Side-chain chemistry of a nanobody against an OmpH family protein

A surface that mixes leucine and isoleucine with glutamate, aspartate and glutamine poses a chemical problem: a binder has to cover nonpolar groups while giving polar ones something in return for the water they lose. The target here, an OmpH family outer membrane protein from Catalimonadaceae, presents such a surface across its helices and loops. All structures and binding outcomes below are computed, not measured.

Target sequence: MKRNVLILISAFTLFVGAQAQAQQQKFGFVSTEYVLGQMPEAKSIQSELQAYSRQLQNKIQATVQGFQTQVDAYQKGAATMTEEARTSKEQELQELQQQIQQDQQEAQVNLQRKEAELLQPALDKIQKAIDAVAKENSYTHIFSLDVAGNPILLYVQNEDEADISDLVLKNMGITPTEASGSGSNE

Starting nanobody sequence: QVQLQESGGGLVQAGGSLRLSCTTSGFTFGVRRMSWFRQAPGEEREFVGEIGINDYPTMYADSVKGRFTISRDNAKNTFYLQMNSLKTEDTAVYYCARSLLLLAFSDPGFYGPWGQGTQVTVSS

Predicted starting complex, target first:
């Protein structure tokens, strides 16, 4: 069982190609999202991400306000400008709008990067628990249910038997809670 | 390009029910955490609830617990909000959105893209 494949797409590819007849294969899967959400670290990580998101949004809001001020000033003054001045100012405003859109996209990437950094110690604990559960129950391969919210496993015949997520939580000393309709994470 | 379209809003009397739908193009359902938000006039967008990948986990805001249910139908590429026991306080434009992050779920800054929304009006 390969420790580095919990998050990586390459583990899914290797699994799909491994139909060797020489040994019996026992496949399981884990929902990292589910396990992470039940770990005691989840709430502090979410709070830190909220603070970071506010910092990013405050910077973008300031730029958007400056842009709106320039748009308003242009609209009030355009009738007295030469055609060349209007064209130049309109191009400047278009470029600023494109920069704001780019800044918004970069903020999303920065949020995802910050989350990955904050989650790494918890993911290391999950990997250790996966290794122990797999060894104790003779699994040959454990797949992540998804990577970055994209499913890896499109079909599992006996999900209840293959889903080791609750066993992983129990190995970490966490009592699993039901995922239906009454979650407590915010 | 991902596109989300909300529908099913309308006028309903307090105590009544509505079911909102969200359809999407540009990605396959079952692959992303999906959420409902709502926004009353002059207010910020408020988290309503979220369903995780393969339904892990499902969460609701305290103000709607026990009254609202989120579900999805991956064959129809559709995501639902069943609203029961509606109150006048539930009056808002309702939006569906997908999560940008693995853990984040209550701050609208963690979601996108946003659709136009669907108006729900609850009369007394």

Residues are numbered sequentially along each chain, not by an antibody scheme. Each round is compared with the parent sequence, the best design up to that point.

Round 1 is M59L+L101K. Binder Met59, in CDR2, has no steady target contact, while Leu101, in CDR3, rests against target Leu111, Gln112 and Glu115. In which direction does predicted binding move?

Downward, and the parent sequence stays. The variant has no reliable modelled pose. Lysine may fit poorly beside target Leu111 despite the nearby glutamate, but its effect cannot be separated from that of M59L.

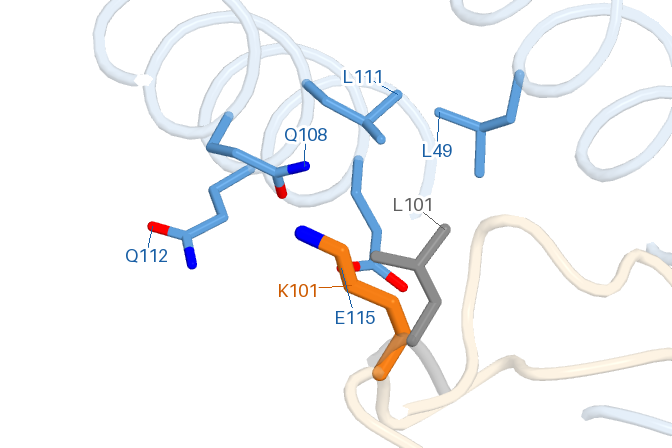
L101K is shown with the old side chain in gray, the new one in orange and target residues, including Leu111, Gln112 and Glu115, in blue. Only one of the repeated predictions is pictured each time, with dashes for its possible hydrogen bonds; the text goes by what most predictions agree on, which may be fewer bonds.

Round 2 is L103H. In CDR3, binder Leu103 nestles among target Leu36, Ile45 and Leu119, and its backbone hydrogen-bonds to Glu115. Does the substitution compromise recognition of the target?

Yes, predicted recognition suffers, and leucine stays. No dependable pose emerges. The polar imidazole of histidine is probably a poor partner for this aliphatic patch.

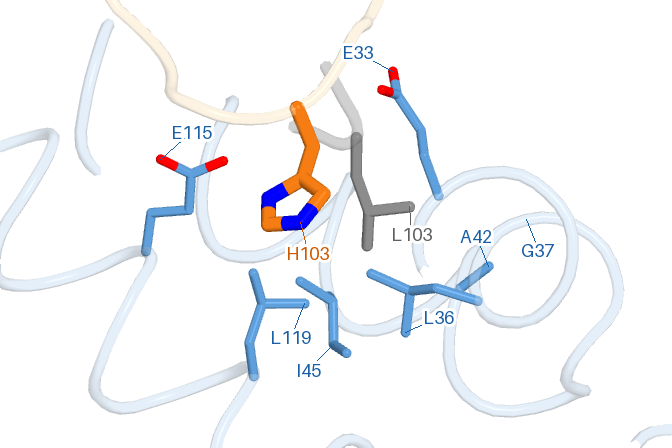
L103H is shown with target Leu36, Ile45, Glu115 and Leu119.

Round 3, L103Y, replaces the same leucine, which lies against target Leu36, Ile45 and Leu119. Is the nanobody expected to bind more or less avidly?

Less avidly, by the prediction, so the substitution is dropped. Its contacts are uncertain. Tyrosine offers ample nonpolar surface, but its long, flat, hydroxyl-tipped side chain may not fit where a branched leucine does.

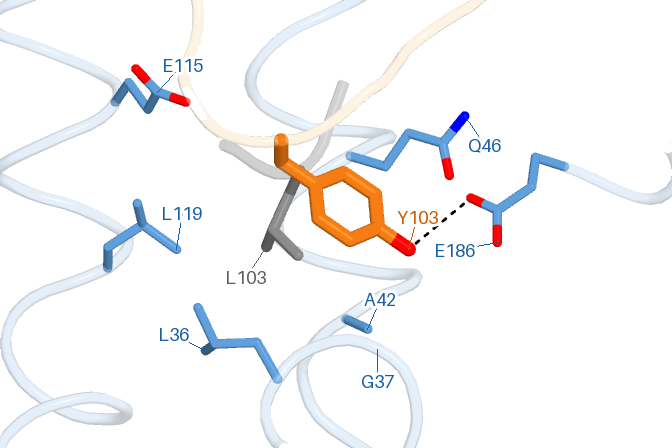
L103Y is shown with target Leu36, Ala42, Gln46 and Leu119.

Round 4 is L103R, again at the leucine that meets the target's aliphatic patch and bonds through its backbone to Glu115. Is predicted binding up, down or flat?

Down, leaving the parent sequence in place. The variant cannot be positioned with confidence. Any attraction to target Glu115 presumably fails to repay the cost of putting a charge among hydrocarbon side chains.

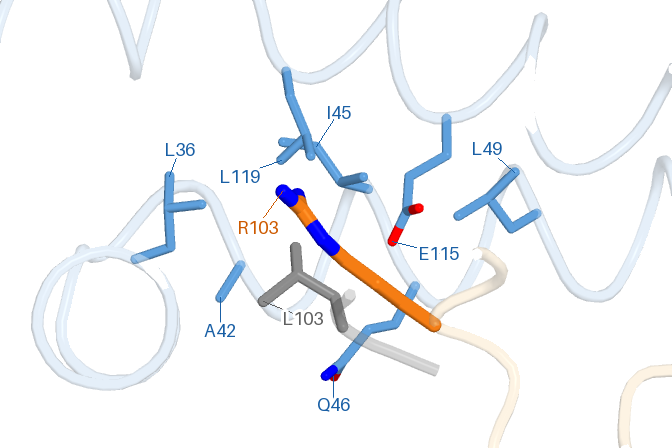
L103R is laid onto the parent pose, with target Leu36, Ile45, Glu115 and Leu119.

Round 5 is G109A. Binder Gly109, in CDR3, only grazes target Leu111. What happens to binding?

It is predicted to rise, and G109A joins the parent sequence. Ala109 lightly touches target Ser53 and Leu111, which hardly explains the gain. One possibility is that alanine, with less backbone freedom than glycine, steadies the loop.

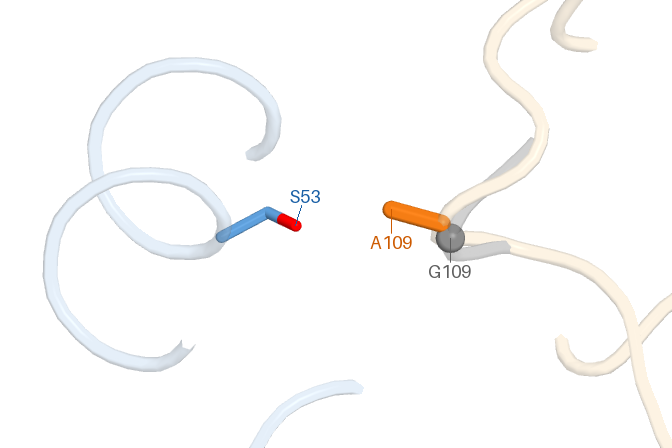
G109A is shown with target Ser53.

Round 6 is R32S. In the current parent sequence, Arg32 of CDR1 brushes target Ala148 and Gly149. Which way, if any, does binding move?

Downward in the prediction, so arginine is retained. Ser32 makes no lasting contact, probably because it is too short to reach this target loop.

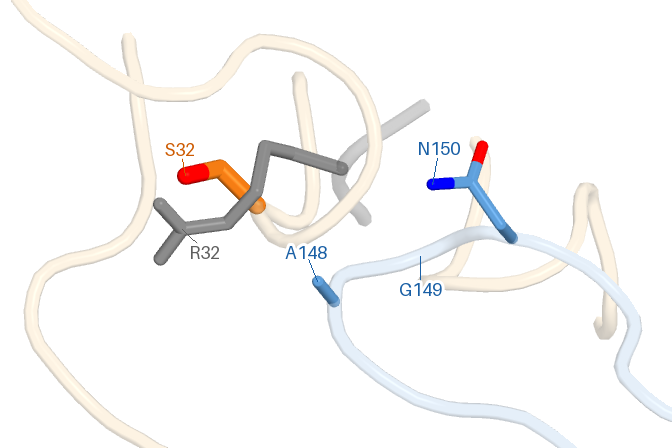
R32S is shown with target Ala148, Gly149 and Asn150.

Round 7 is I53N+L100N. Binder Ile53, in CDR2, lies against target Asp146. Binder Leu100, in CDR3, leans on target Gln108 and hydrogen-bonds through its backbone to Gln112. Is recognition compromised?

Yes, predicted recognition falls sharply, and the pair is set aside. There is no trustworthy pose to inspect. Trading nonpolar side chains for amides may cost packing, but this round cannot apportion the loss between them.

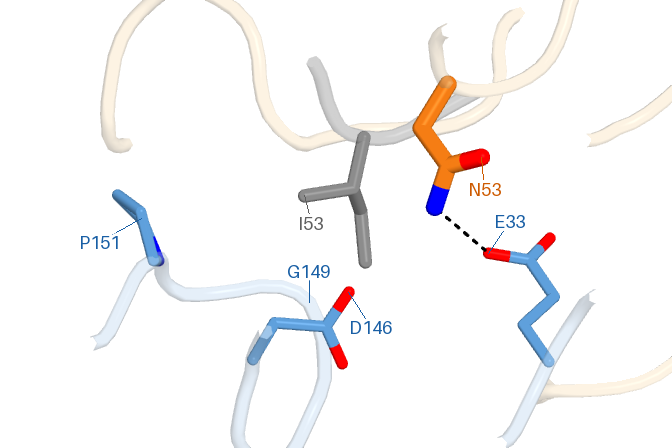
I53N is shown with target Glu33, Asp146, Gly149 and Pro151.

Round 8 is Y56V. Binder Tyr56, in CDR2, sits against target Ser31, Tyr34 and Ala179. Does the variant bind more or less avidly?

Apparently neither: computed binding is about the same, and tyrosine stays. Val56 has no steady target contact, which suggests that the ring contributes little in this parent's pose.

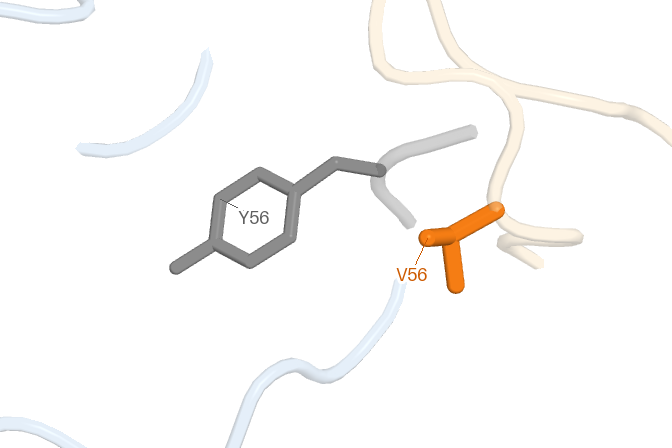
Y56V is shown with the old binder laid onto the new pose and no target residue close enough to draw.

Round 9 is L103D. Binder Leu103 still contacts target Leu36, Ile45 and Leu119, with its backbone bonded to Glu115. Up, down or flat?

Far down in predicted binding, and leucine is kept. No reliable pose results. Aspartate would bring a carboxylate into a nonpolar patch and close to target Glu115, probably adding repulsion to the cost of shedding water.

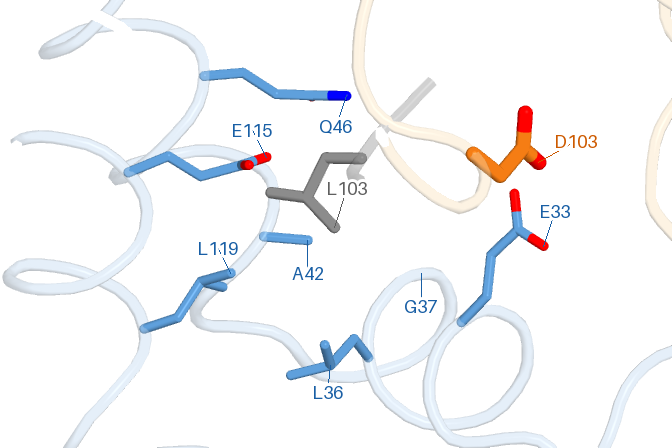
L103D is laid onto the parent pose, with target Leu36, Ala42, Glu115 and Leu119.

Round 10, Y56F, removes the hydroxyl from the binder ring that meets target Ser31, Tyr34 and Ala179. What becomes of binding?

It is predicted to stay about level, and the parent sequence is unchanged. Phe56 keeps only the contact with target Tyr34, and binder Ile53 leaves target Asp146. As with valine, the lost contacts seem to matter little in this background.

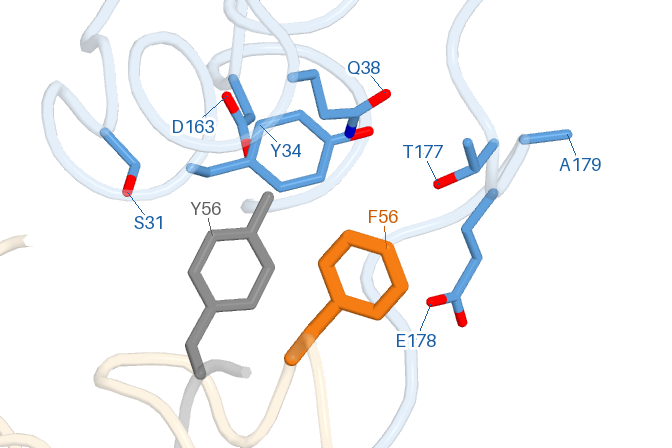
Y56F is shown with target Ser31, Tyr34, Asp163 and Ala179.

Round 11 is G52R. Binder Gly52, in CDR2, has no consistent contact with the target. In which direction does binding change?

Upward, as computed, and G52R is carried forward. Arg52 only skims target Glu33, Tyr34 and Glu178, but the pose shifts. Binder Phe29 now meets target Leu154, while binder Arg32 rests on target Pro151 and forms a backbone-to-backbone hydrogen bond with Gly149. A positive charge may suit the acidic surroundings, though the benefit could come largely from these CDR1 contacts.

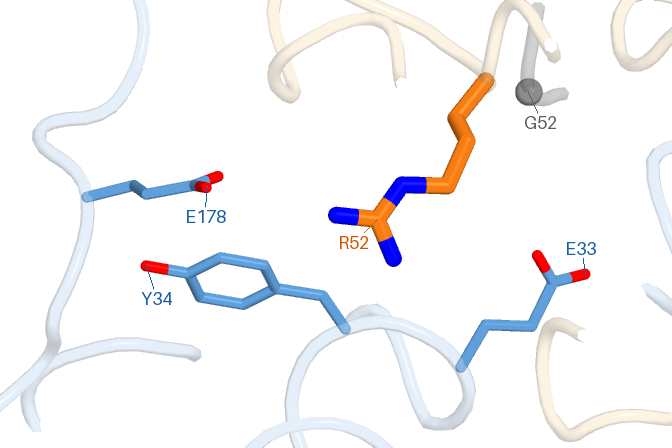
G52R is shown with target Glu33, Tyr34 and Glu178.

Round 12 is Y56G+F105S. Binder Tyr56 now hydrogen-bonds to target Asp163 and Ser165 as well as touching Ser31 and Tyr34. Binder Phe105, in CDR3, covers target Gln46 and Leu49. Does the pair compromise recognition?

Yes, modelled recognition weakens, and neither substitution is kept. Gly56 and Ser105 hold no steady contacts, and the pose moves. Binder Leu103 gains target Gln46, but binder Arg32 loses target Gly149 and Pro151, and binder Ile53 loses target Leu145. Removing the rings probably loosens the fit, although the share of each is unknown.

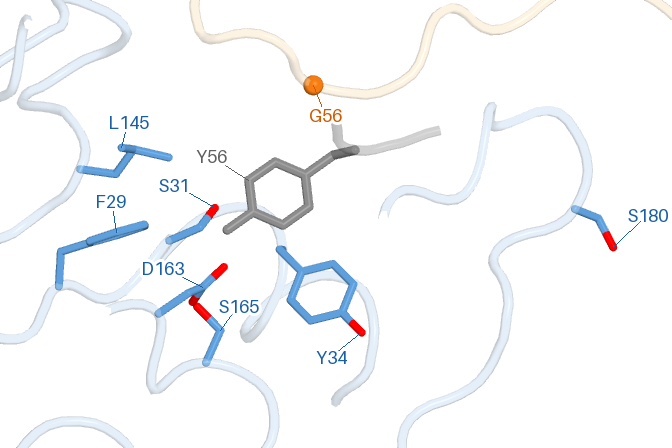
Y56G is shown with target Ser31, Tyr34, Asp163 and Ser165.

Round 13 is A104R. Binder Ala104, in CDR3, hydrogen-bonds through its backbone to target Gln46. Is binding more or less avid afterward?

Neither, it seems: predicted binding is about the same, so alanine remains. Arg104 keeps the backbone bond and forms salt bridges with target Glu33 and Glu178. Binder Arg52 also pairs with target Glu33, while binder Arg33 loses its own bridge to it. The arginines may simply be trading one acidic partner among themselves.

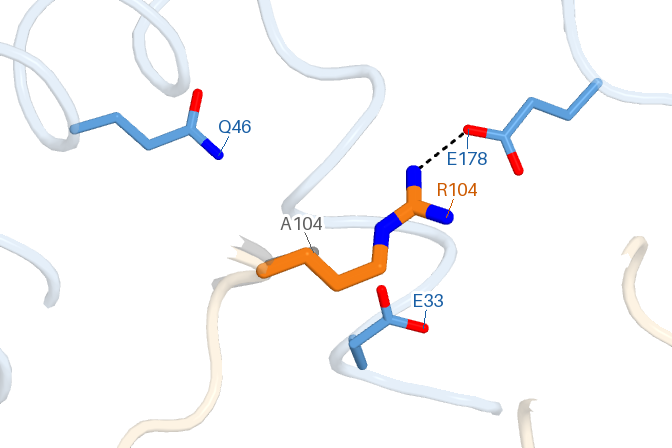
A104R is shown with target Glu33, Gln46 and Glu178.

Round 14 is I53N+F105Y. Binder Ile53 now touches target Leu145, Asp146 and Pro151, and binder Phe105 lies on target Gln46 and Leu49. Is the result up, down or flat?

Up in predicted binding, and both substitutions enter the parent sequence. Asn53 stays against target Leu145 and Asp146 and hydrogen-bonds to the latter. Tyr105 keeps the ring's contacts and adds packing and a hydrogen bond with target Glu115, while binder Leu103 gains target Gln46. Each new side chain plausibly supplies a donor to a carboxylate, but neither is tested alone. I53N also appears in round 7, so that loss may reflect L100N or the different parent.

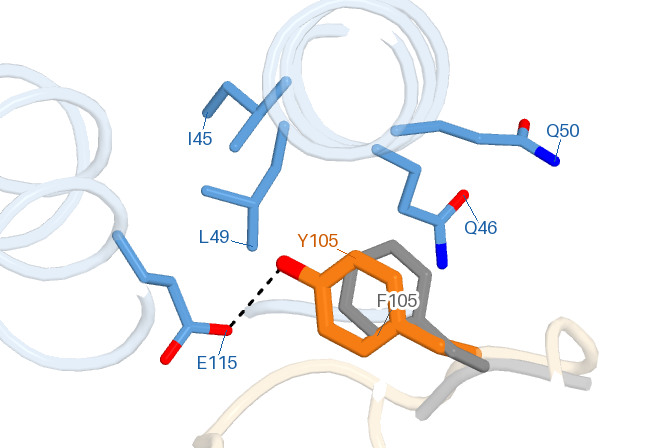
F105Y is shown with target Gln46, Leu49 and Glu115.

Round 15 is Y56Q. Binder Tyr56 lies against target Ser31, Tyr34 and Leu145 and hydrogen-bonds to Asp163 and Ser165. What happens to binding?

It is predicted to drop steeply, and tyrosine is retained. Gln56 scarcely reaches target Tyr34 and Glu178, and the pose changes. Binder Leu100 gains contacts with target Gln108 and Gln112, but binder Arg32 and Arg33 lose theirs with target Ala148, Gly149 and Pro151. Since valine and phenylalanine are tolerated in an earlier parent, Tyr56 may become important only in the pose that follows G52R.

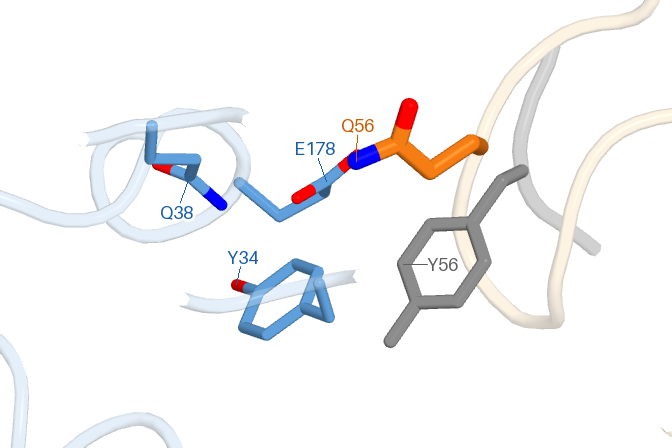
Y56Q is shown with the old binder laid onto the new pose, beside target Tyr34, Gln38 and Glu178.

Round 16 is D55Y+Y111A. Binder Asp55, in CDR2, has no stable target contact, and binder Tyr111, in CDR3, just reaches target Gln108. Which direction does binding take?

Downward by a large predicted margin, and the pair is not kept. Tyr55 lies against target Phe29, Leu145 and Asp163 and hydrogen-bonds to Glu159, while binder Ala111 makes no steady contact. The shifted pose gains interactions, including a salt bridge from binder Arg52 to target Glu33, but binder Asn53, Asn54 and Leu100 lose packing against target Asp146, Leu145 and Gln112, respectively. The contacts do not settle the cause: the added ring may displace CDR2, or the removed one may have supported CDR3.

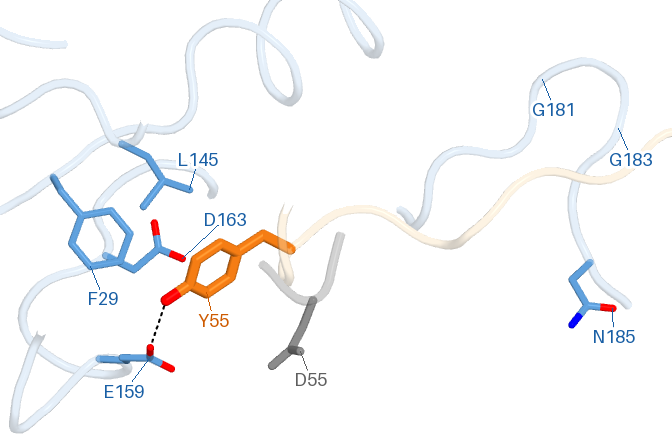
D55Y is shown with target Phe29, Leu145, Glu159 and Asp163.

The best design of the series is that of round 14, which carries G52R+I53N+F105Y+G109A. Its predicted binding is far better than that of the start, and its interface is modelled with moderate confidence.

Final nanobody sequence: QVQLQESGGGLVQAGGSLRLSCTTSGFTFGVRRMSWFRQAPGEEREFVGEIRNNDYPTMYADSVKGRFTISRDNAKNTFYLQMNSLKTEDTAVYYCARSLLLLAYSDPAFYGPWGQGTQVTVSS

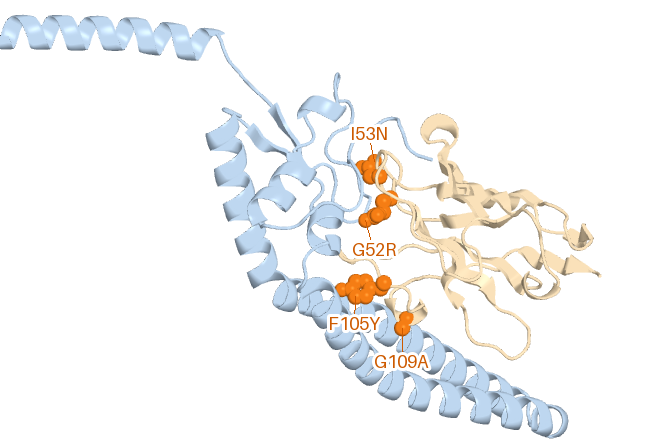
The final complex is shown with the target in pale blue, the binder in pale orange and the side chains that differ from the start as orange spheres.

The predictions favor a largely nonpolar CDR3 against the target's helices. The clearest preference is for binder Leu103, which meets target Leu36, Ile45 and Leu119 and outranks histidine, tyrosine, arginine and especially aspartate. Binder Leu100, Leu101, Leu102 and Phe110 extend that surface, though none is tested alone. Alanine is preferred to glycine at binder position 109, and the best design has a tyrosine at 105 that both packs and bonds to target Glu115.

In the other binder loops, the predictions favor Arg32 beside the target loop around Gly149, Arg52 near target Glu33 and Glu178, and, in the resulting pose, Tyr56 bonded to target Asp163 and Ser165. Binder Asn53, bonded to target Asp146, is favored in company with Tyr105. The predictions argue against putting charge into the aliphatic patch or stripping the aromatic side chains from this pose, and they show no benefit from crowding another arginine around target Glu33.